Interviewer: The target is a nuclear transport factor 2 family protein from Actinomycetota: MTPQEIAEKHINAVSAGDPVLMAADYADDAILIRGSDTYFGKTEIYGYFKSVPERLGTAEVEFTNVEIKGNTIVFDWRISNSSANASGQDHLVIANGLIVKQEVFLKESDF

The starting nanobody is: QVQLVESGGGLVQPGRSLRLSCAASGYLLGFLTVAWYRQAPGKQRELVASITSKGKTNYADSVKGRFTISRDNGKNTVYLQMNSLKPEDTAVYYCNVEGQDYWGQGTQVTVSS

The two are predicted to dock like this:
């Protein structure tokens, strides 16, 4: 899959709140870094993604930027409701048609 | 580098139609809220139409029923179909991604007999 195809599939999976689809295009040895947390490999990343729908509840993720820079996907997102205001930027590195590294940069976080 | 490029403007007679295009490179417009704005000489830029990532549309009262915003995600392009054009629609038209503060050169629409 191209970086654009991966971006489309992953963003749709996030919007649907589907942890299986969110993890689908990760390499087995992919690394996800979020603040002080690091998830090593697709299994741990899937475990993190299983937590996302519970933390969102009925809130929805809005994407405010989606860029493709060669083999890097950059997207900005936000959620808002009366109990949580969160936004951030993710950098996804693509190699051999799979996500091999992801870095989550939180800008505003009760999330 | 990311860019939005407006095209499709021109000189047309009142009552005719034009279709404007907003094409992007480096962005995936299908996941973003995109809007058309216009600015006539000596006036402030005004919102004309917007379309959300889920396809919800919004229009200025002055263009409702005459203009239609749409998108083609396969072409990474947003359109403004402008029907029943009036001299008051004369302006430079810009597309913009909501929450972003950069603007292209725009496309001139002139409605005159």
């Amino acid at each position: 899959m191209t970086p654009q195809e991966i971006a489309e599939k992953h963003i749709n999976a996030v919007s649907a709140g589907d942890p299986v689809l969110m993890a689908a295009d990760y390499a087995d040895d992919a690394i996800l870094i979020r603040g002080s947390d690091t998830y090593f490999g697709k299994t741990e990343i899937y475990g993190y993604f299983k937590s996302v729908p519970e933390r969102l509840g009925t809130a929805e993720v809005e994407f405010t930027n989606v860029e493709i820079k060669g083999n890097t996907i950059v997207f900005d997102w936000r959620i808002s409701n009366s109990s949580a205001n969160a936004s951030g930027q993710d950098h996804l590195v693509i190699a051999n048609g799979l996500i091999v590294k992801q870095e989550v940069f939180l800008k505003e976080s009760d999330f | 580098q990311v860019q939005l490029v407006e095209s499709g403007g021109g000189l047309v007679q009142p009552g005719r139609s034009l279709r404007l295009s907003c094409a992007a490179s480096g962005y995936l417009l299908g996941f973003l809220t995109v809007a058309w704005y216009r600015q006539a000489p000596g006036k402030q830029r005004e919102l004309v139409a917007s379309i959300t990532s889920k396809g919800k549309t919004n229009y200025a009262d002055s263009v409702k029923g005459r203009f239609t915003i749409s998108r083609d995600n396969g072409k990474n392009t947003v359109y403004l179909q402008m029907n029943s054009l009036k001299p008051e629609d004369t302006a430079v038209y810009y597309c913009n991604v909501e929450g972003q503060d950069y603007w292209g050169q725009g496309t001139q629409v002139t409605v005159s007999s």

Where do they meet?

Designer: Along the target's strand from E62 to I68, nearby loop residue E60, and a helix bearing Q4, A7, E8, I11 and N12. The nanobody mainly uses CDR1, where the backbones of G26 and L28 hydrogen-bond to target I68 and V66. Numbering runs sequentially along each chain. All structures and outcomes here come from computation, not measurement.

Interviewer: Is L32F+K54Y+Q100M+D101P predicted to compromise binding relative to the starting sequence?

Designer: Yes, it is, and no reliable pose emerges. Originally, binder L32 rests against target T64 and N65, K54 forms a salt bridge with E60, and Q100 hydrogen-bonds to the T64 backbone. D101 has no steady partner. The edits come together, so none can be singled out.

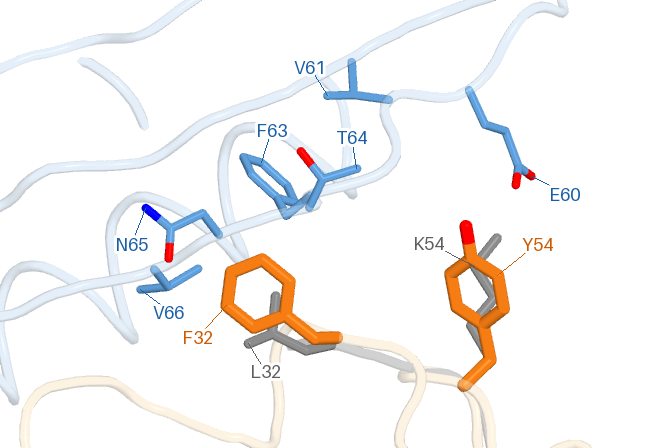
L32F and K54Y laid onto the earlier pose near target E60, T64 and N65, with old side chains gray, new ones orange and target residues blue. Only one of the repeated predictions is pictured each time, with dashes for its possible hydrogen bonds; the text counts only contacts that most of the models share.

Interviewer: Does K54Y alone lose predicted affinity?

Designer: Yes, and its placement is again uncertain. Tyrosine at this CDR2 position cannot supply the positive charge that pairs with target E60, which may contribute. The starting sequence remains the parent.

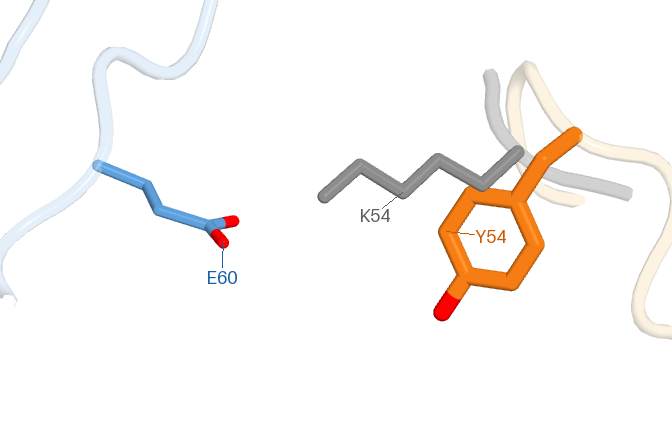
K54Y beside target E60.

Interviewer: What is your best estimate: does L32T strengthen, weaken or preserve binding?

Designer: It strengthens it, by this estimate, and becomes the parent sequence. The smaller threonine gives up leucine's contacts with target T64 and N65, while binder Y27 gains a hydrogen bond to N65 and Q100 shifts toward it. Perhaps CDR1 settles better without the leucine. The K54 salt bridge and Q100's bond to T64 both disappear, so neither seems essential.

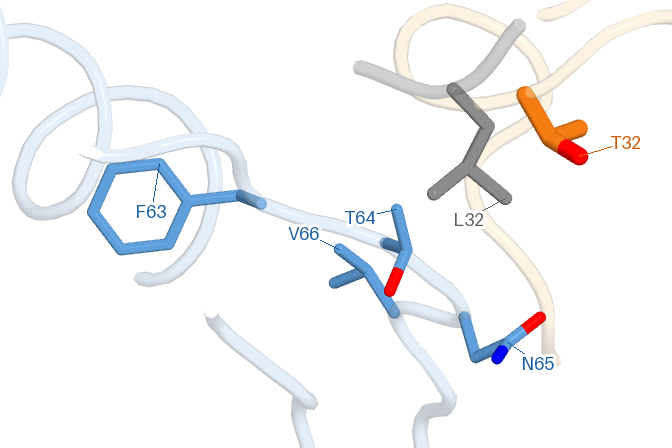
L32T near target T64 and N65.

Interviewer: Summarise the predicted binding consequence of F31I.

Designer: Reduced binding. In CDR1, F31 lies against target I11 and V66, between helix and strand. Isoleucine keeps these contacts and adds N65, but binder L28 slips from Q4 to E8 and Q100 loses N65. The branched side chain may seat the loop differently.

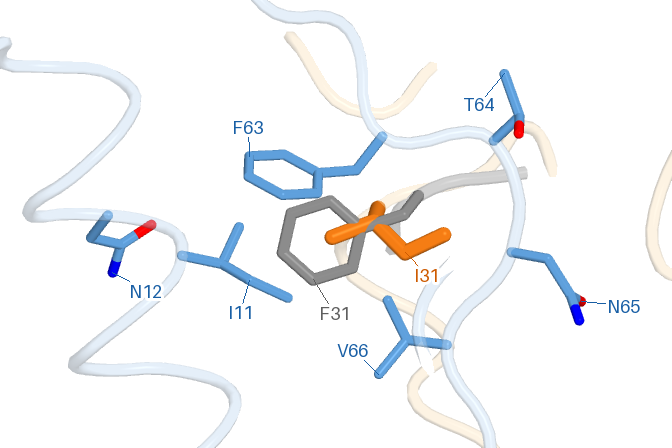
F31I near target I11, N65 and V66.

Interviewer: In the model, does F31M tighten or loosen the complex?

Designer: It loosens it greatly, leaving no dependable pose. Methionine is flexible and hydrophobic, so a greasy side chain alone apparently cannot replace the ring against target I11 and V66.

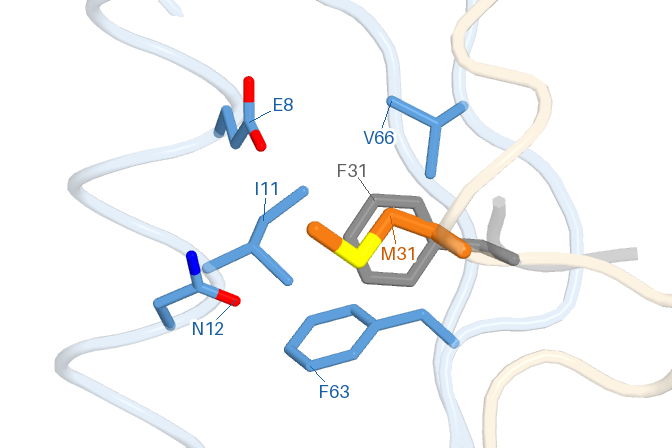
F31M near target I11 and V66.

Interviewer: Pick the word for the predicted binding of Y27Q+L28M+F31Y+Q100S: stronger or weaker?

Designer: Much weaker, with the complex unresolved. This candidate replaces Y27 and Q100, which hydrogen-bond to target N65, along with L28 and F31, which cover V66. Disturbing so much of the interface at once obscures which edit matters.

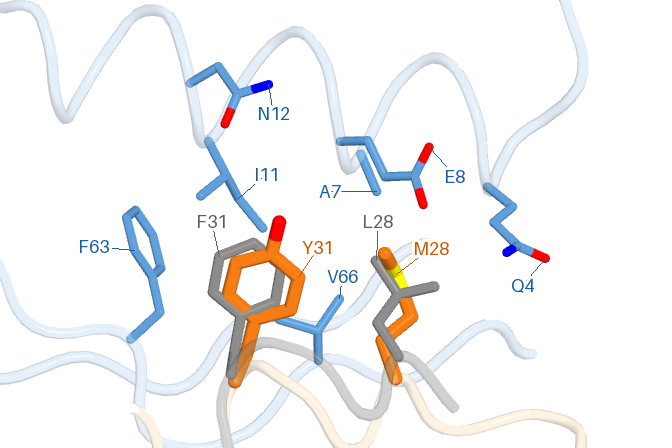
F31Y and L28M near target Q4, I11 and V66.

Interviewer: Is G26N expected to compromise binding relative to the parent sequence?

Designer: No, it's a predicted improvement, and it is carried forward. Glycine offers only its backbone hydrogen bond to target I68. Asparagine keeps that, leans against I68 and adds a hydrogen bond to Q4 that involves backbone. Binder L28 also reaches A7 and E8, suggesting a closer fit of CDR1 against the helix.

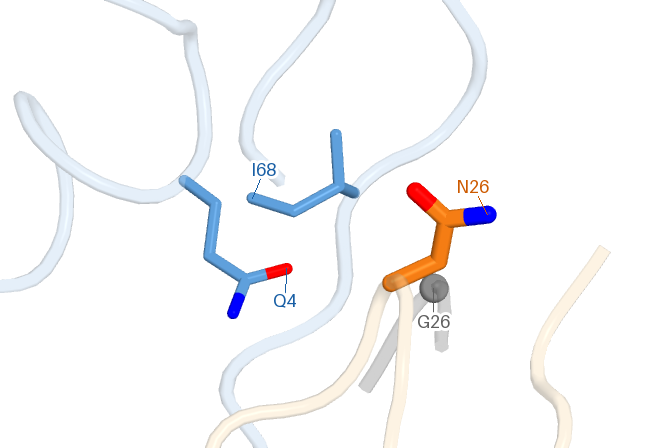
G26N beside target Q4 and I68.

Interviewer: Does the F31Q candidate lose affinity in the model?

Designer: No, predicted affinity is about preserved, and the parent sequence stays. F31 now touches target I11, F63 and V66, and glutamine keeps F63 and V66. The contacts don't explain why a polar amide is tolerated where isoleucine and methionine, on the previous parent, are not.

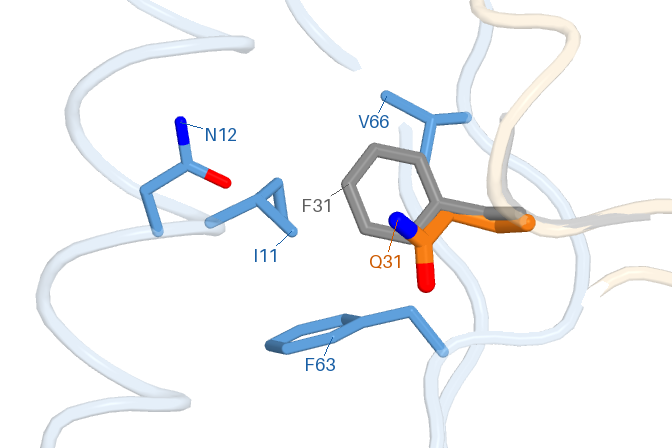
F31Q near target I11, F63 and V66.

Interviewer: By your estimate, does Y27M+F31L+T32Q+Y102L strengthen, weaken or preserve binding?

Designer: It weakens it, by this estimate. Replacing the tyrosines removes Y27's hydrogen bond to target N65 and CDR3 residue Y102's to E67. Binder L31 moves off I11 toward the strand, and N26 and L28 lose Q4 and A7 respectively. New hydrogen bonds from Q32 to N65 and the T64 backbone apparently do not compensate.

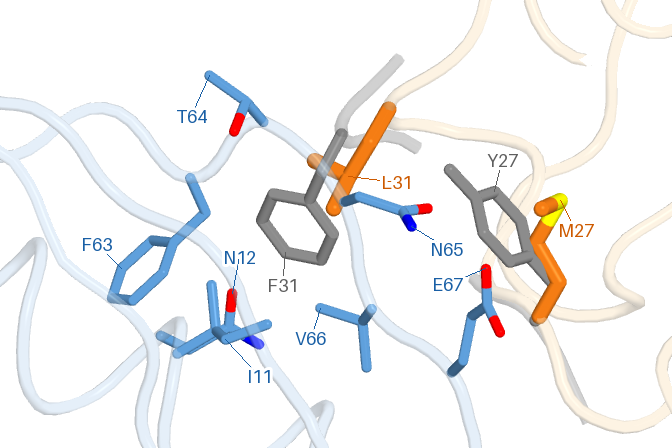
F31L and Y27M near target I11, N65, V66 and E67.

Interviewer: What is the computed binding consequence of N26M+L28H+F31L+Y102G?

Designer: Sharply reduced binding, with no trustworthy pose. A polar histidine replaces the leucine nestled among target Q4, A7, E8 and V66, and glycine removes the side chain that meets E67. Either could hurt, as could the edits at 26 and 31.

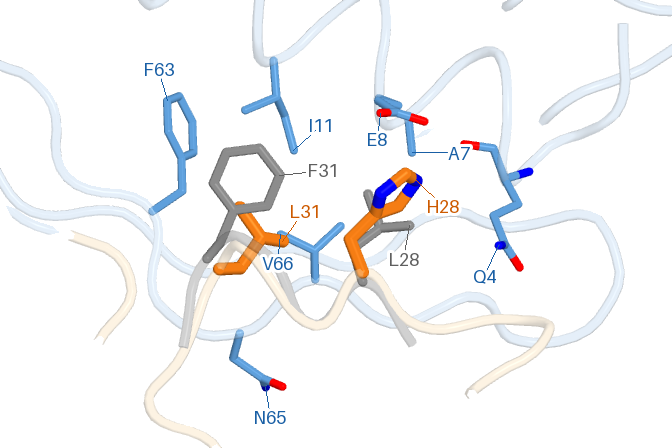
F31L and L28H laid onto the earlier pose near target A7, E8, I11 and V66.

Interviewer: Does T32I tighten or loosen the modelled complex?

Designer: Neither; it is about unchanged, so T32 stays. Unlike threonine, isoleucine reaches target T64 and N65. Binder Y27 gains a hydrogen bond to the V66 backbone and F31 picks up E8 and N12. But F31 leaves F63, and N26 loses its Q4 bond and its snug fit against I68. The changes seem to cancel.

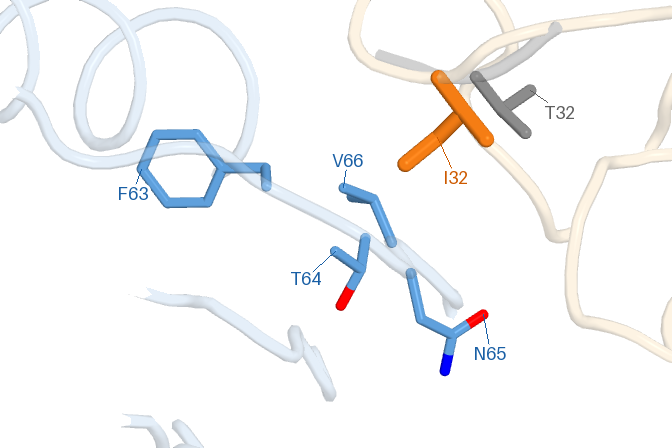
T32I near target T64 and N65.

Interviewer: Is predicted binding stronger or weaker with D101S?

Designer: Neither; about equal, and the edit is not kept. This CDR3 position makes no steady target contact as aspartate or serine, so its charge seems to matter little.

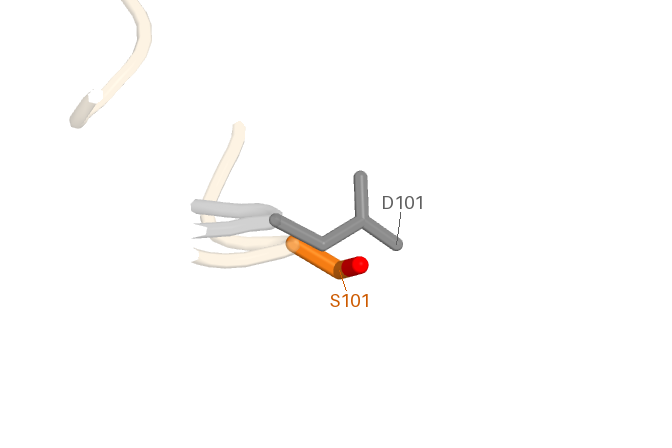
D101S, with no target residue close enough to be drawn.

Interviewer: Does N26Y+F31S+T32Y+Q100A compromise predicted binding relative to the parent sequence?

Designer: Yes, severely, and the model cannot place it with confidence. Serine is too small to cover target I11, F63 and V66 as F31 does. Bulky tyrosines arrive at 26, beside I68, and at 32, which has no steady contact, while Q100 only grazes N65. The individual effects cannot be separated.

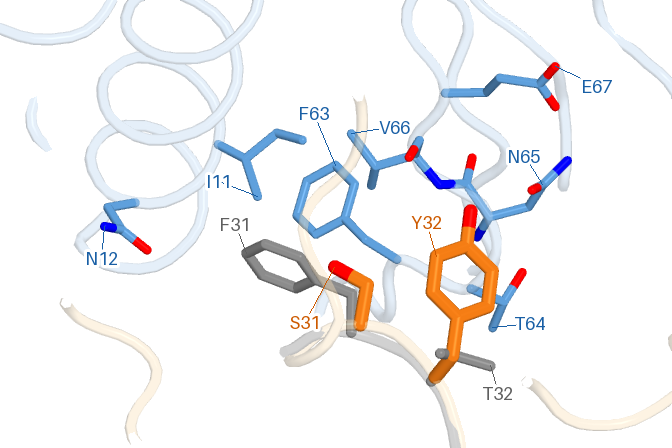
F31S and T32Y laid onto the earlier pose near target I11, F63, N65 and V66.

Interviewer: Is G30K+T32I+K56S+Y102F predicted to lose affinity?

Designer: No, it gains predicted affinity and becomes the parent sequence. Where glycine made no steady contact, K30 lies along target E8 and forms a salt bridge with it. I32 meets F63, T64 and N65, F31 trades F63 for E8 and N12, and K54 pairs with E60 again. Meanwhile F102 lacks tyrosine's hydrogen bond to E67, N26 keeps only its backbone bond to I68, and position 56 stays clear of the target. The new charge pair is a plausible contributor, but no candidate isolates it.

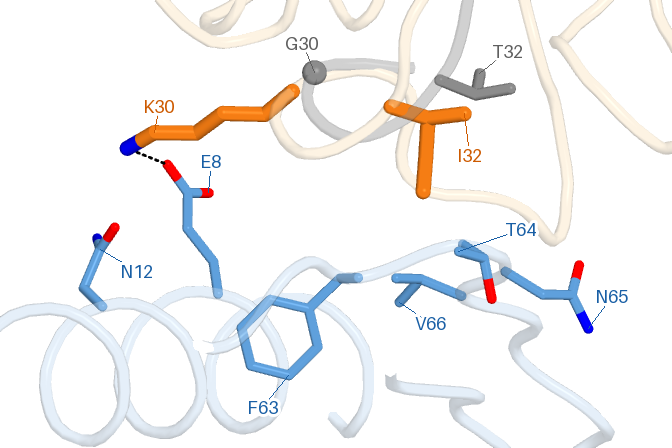
T32I and G30K near target E8, F63, T64 and N65.

Interviewer: Would you estimate that F31L strengthens, weakens or preserves binding?

Designer: It weakens it greatly, by this estimate, and no convincing pose remains. F31 here spans target E8, I11, N12 and V66. Leucine may fit that surface less well than the flat ring, though glutamine's earlier result argues against a strict need for an aromatic.

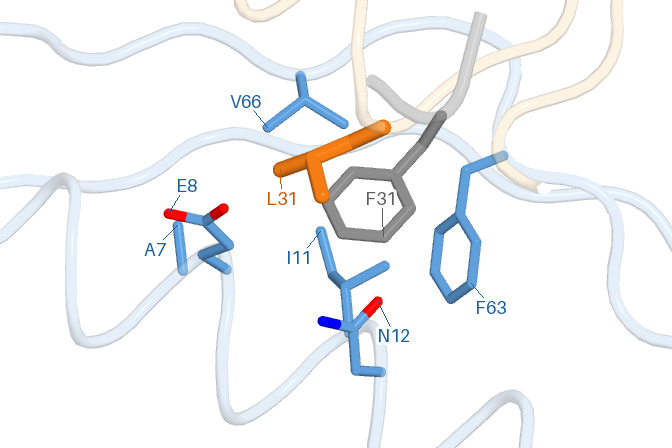
F31L near target E8, I11, N12 and V66.

Interviewer: Sum up the predicted effect of Y27F+K54F+E98S+Q100E on binding.

Designer: Greatly reduced binding, with the pose undetermined. The candidate removes Y27's hydroxyl, a likely partner for target N65, and K54's charge opposite E60. E98S should relieve repulsion from target E62, but Q100E puts a new acid near T64 and N65 on this already acidic strand. No single cause can be assigned.

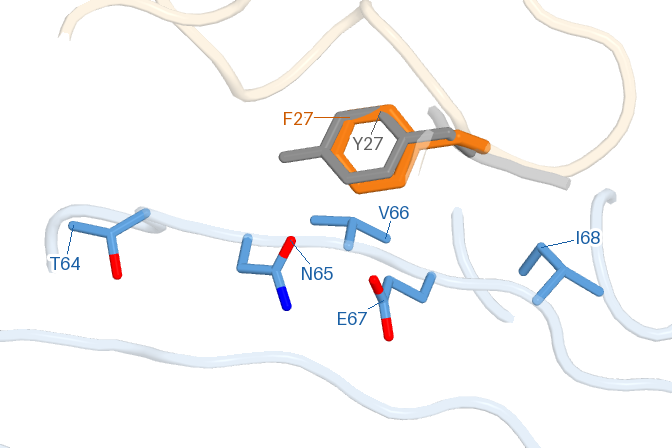
Y27F laid onto the earlier pose near target N65, V66 and E67.

Interviewer: In the model, does N26W+Y27L+Q100K+F102Q tighten or loosen the complex?

Designer: It loosens it greatly. W26 keeps the backbone bond to target I68 and reaches K69, but L27 touches only V66, giving up tyrosine's contacts with N65 and E67. Binder L28 loses A7 and E8, K100 merely brushes the strand, and Q102 has no steady partner. CDR1 appears less well seated on both helix and strand.

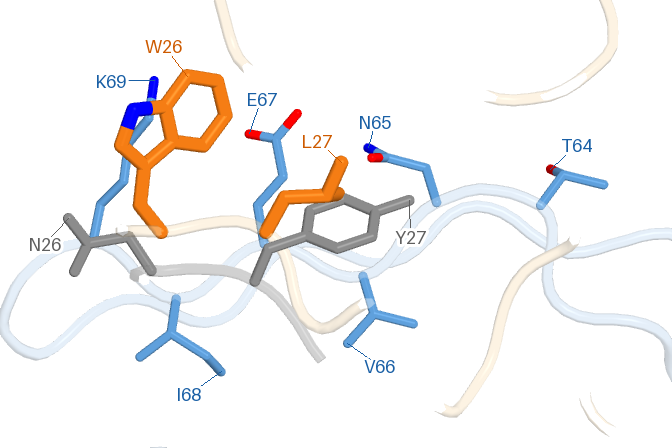
Y27L and N26W near target N65, V66, E67, I68 and K69.

Interviewer: Which design is best overall?

Designer: The one carrying G26N+G30K+L32I+K56S+Y102F relative to the start. Its predicted binding is far better than the starting nanobody's, with a moderately confident interface.

Its sequence is: QVQLVESGGGLVQPGRSLRLSCAASNYLLKFITVAWYRQAPGKQRELVASITSKGSTNYADSVKGRFTISRDNGKNTVYLQMNSLKPEDTAVYYCNVEGQDFWGQGTQVTVSS

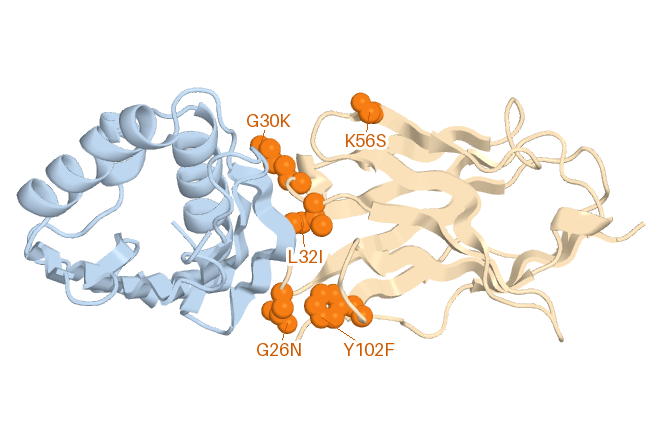
The whole final complex, with the target pale blue, the binder pale orange and side chains that differ from the start as orange spheres.

Interviewer: What does this target want from a binder?

Designer: The predictions favor a CDR1 that pairs its backbone with target V66 and I68 while its side chains reach the helix. Binder position 26 does better with asparagine than glycine. Tyrosine at 27 hydrogen-bonds to N65, and leucine at 28 covers A7 and V66. Every candidate replacing either fares worse, though always with other edits. Position 31 favors phenylalanine against I11 and V66, with glutamine tolerated in one parent. At 32, threonine beats leucine, and isoleucine matches threonine. Lysines at 30 and 54 complement the target's E8 and E60, although the evidence for K30 comes from a combined edit.

The predictions argue against isoleucine, leucine or methionine at 31, tyrosine at 54, and replacing several of the contacting CDR1 side chains at once.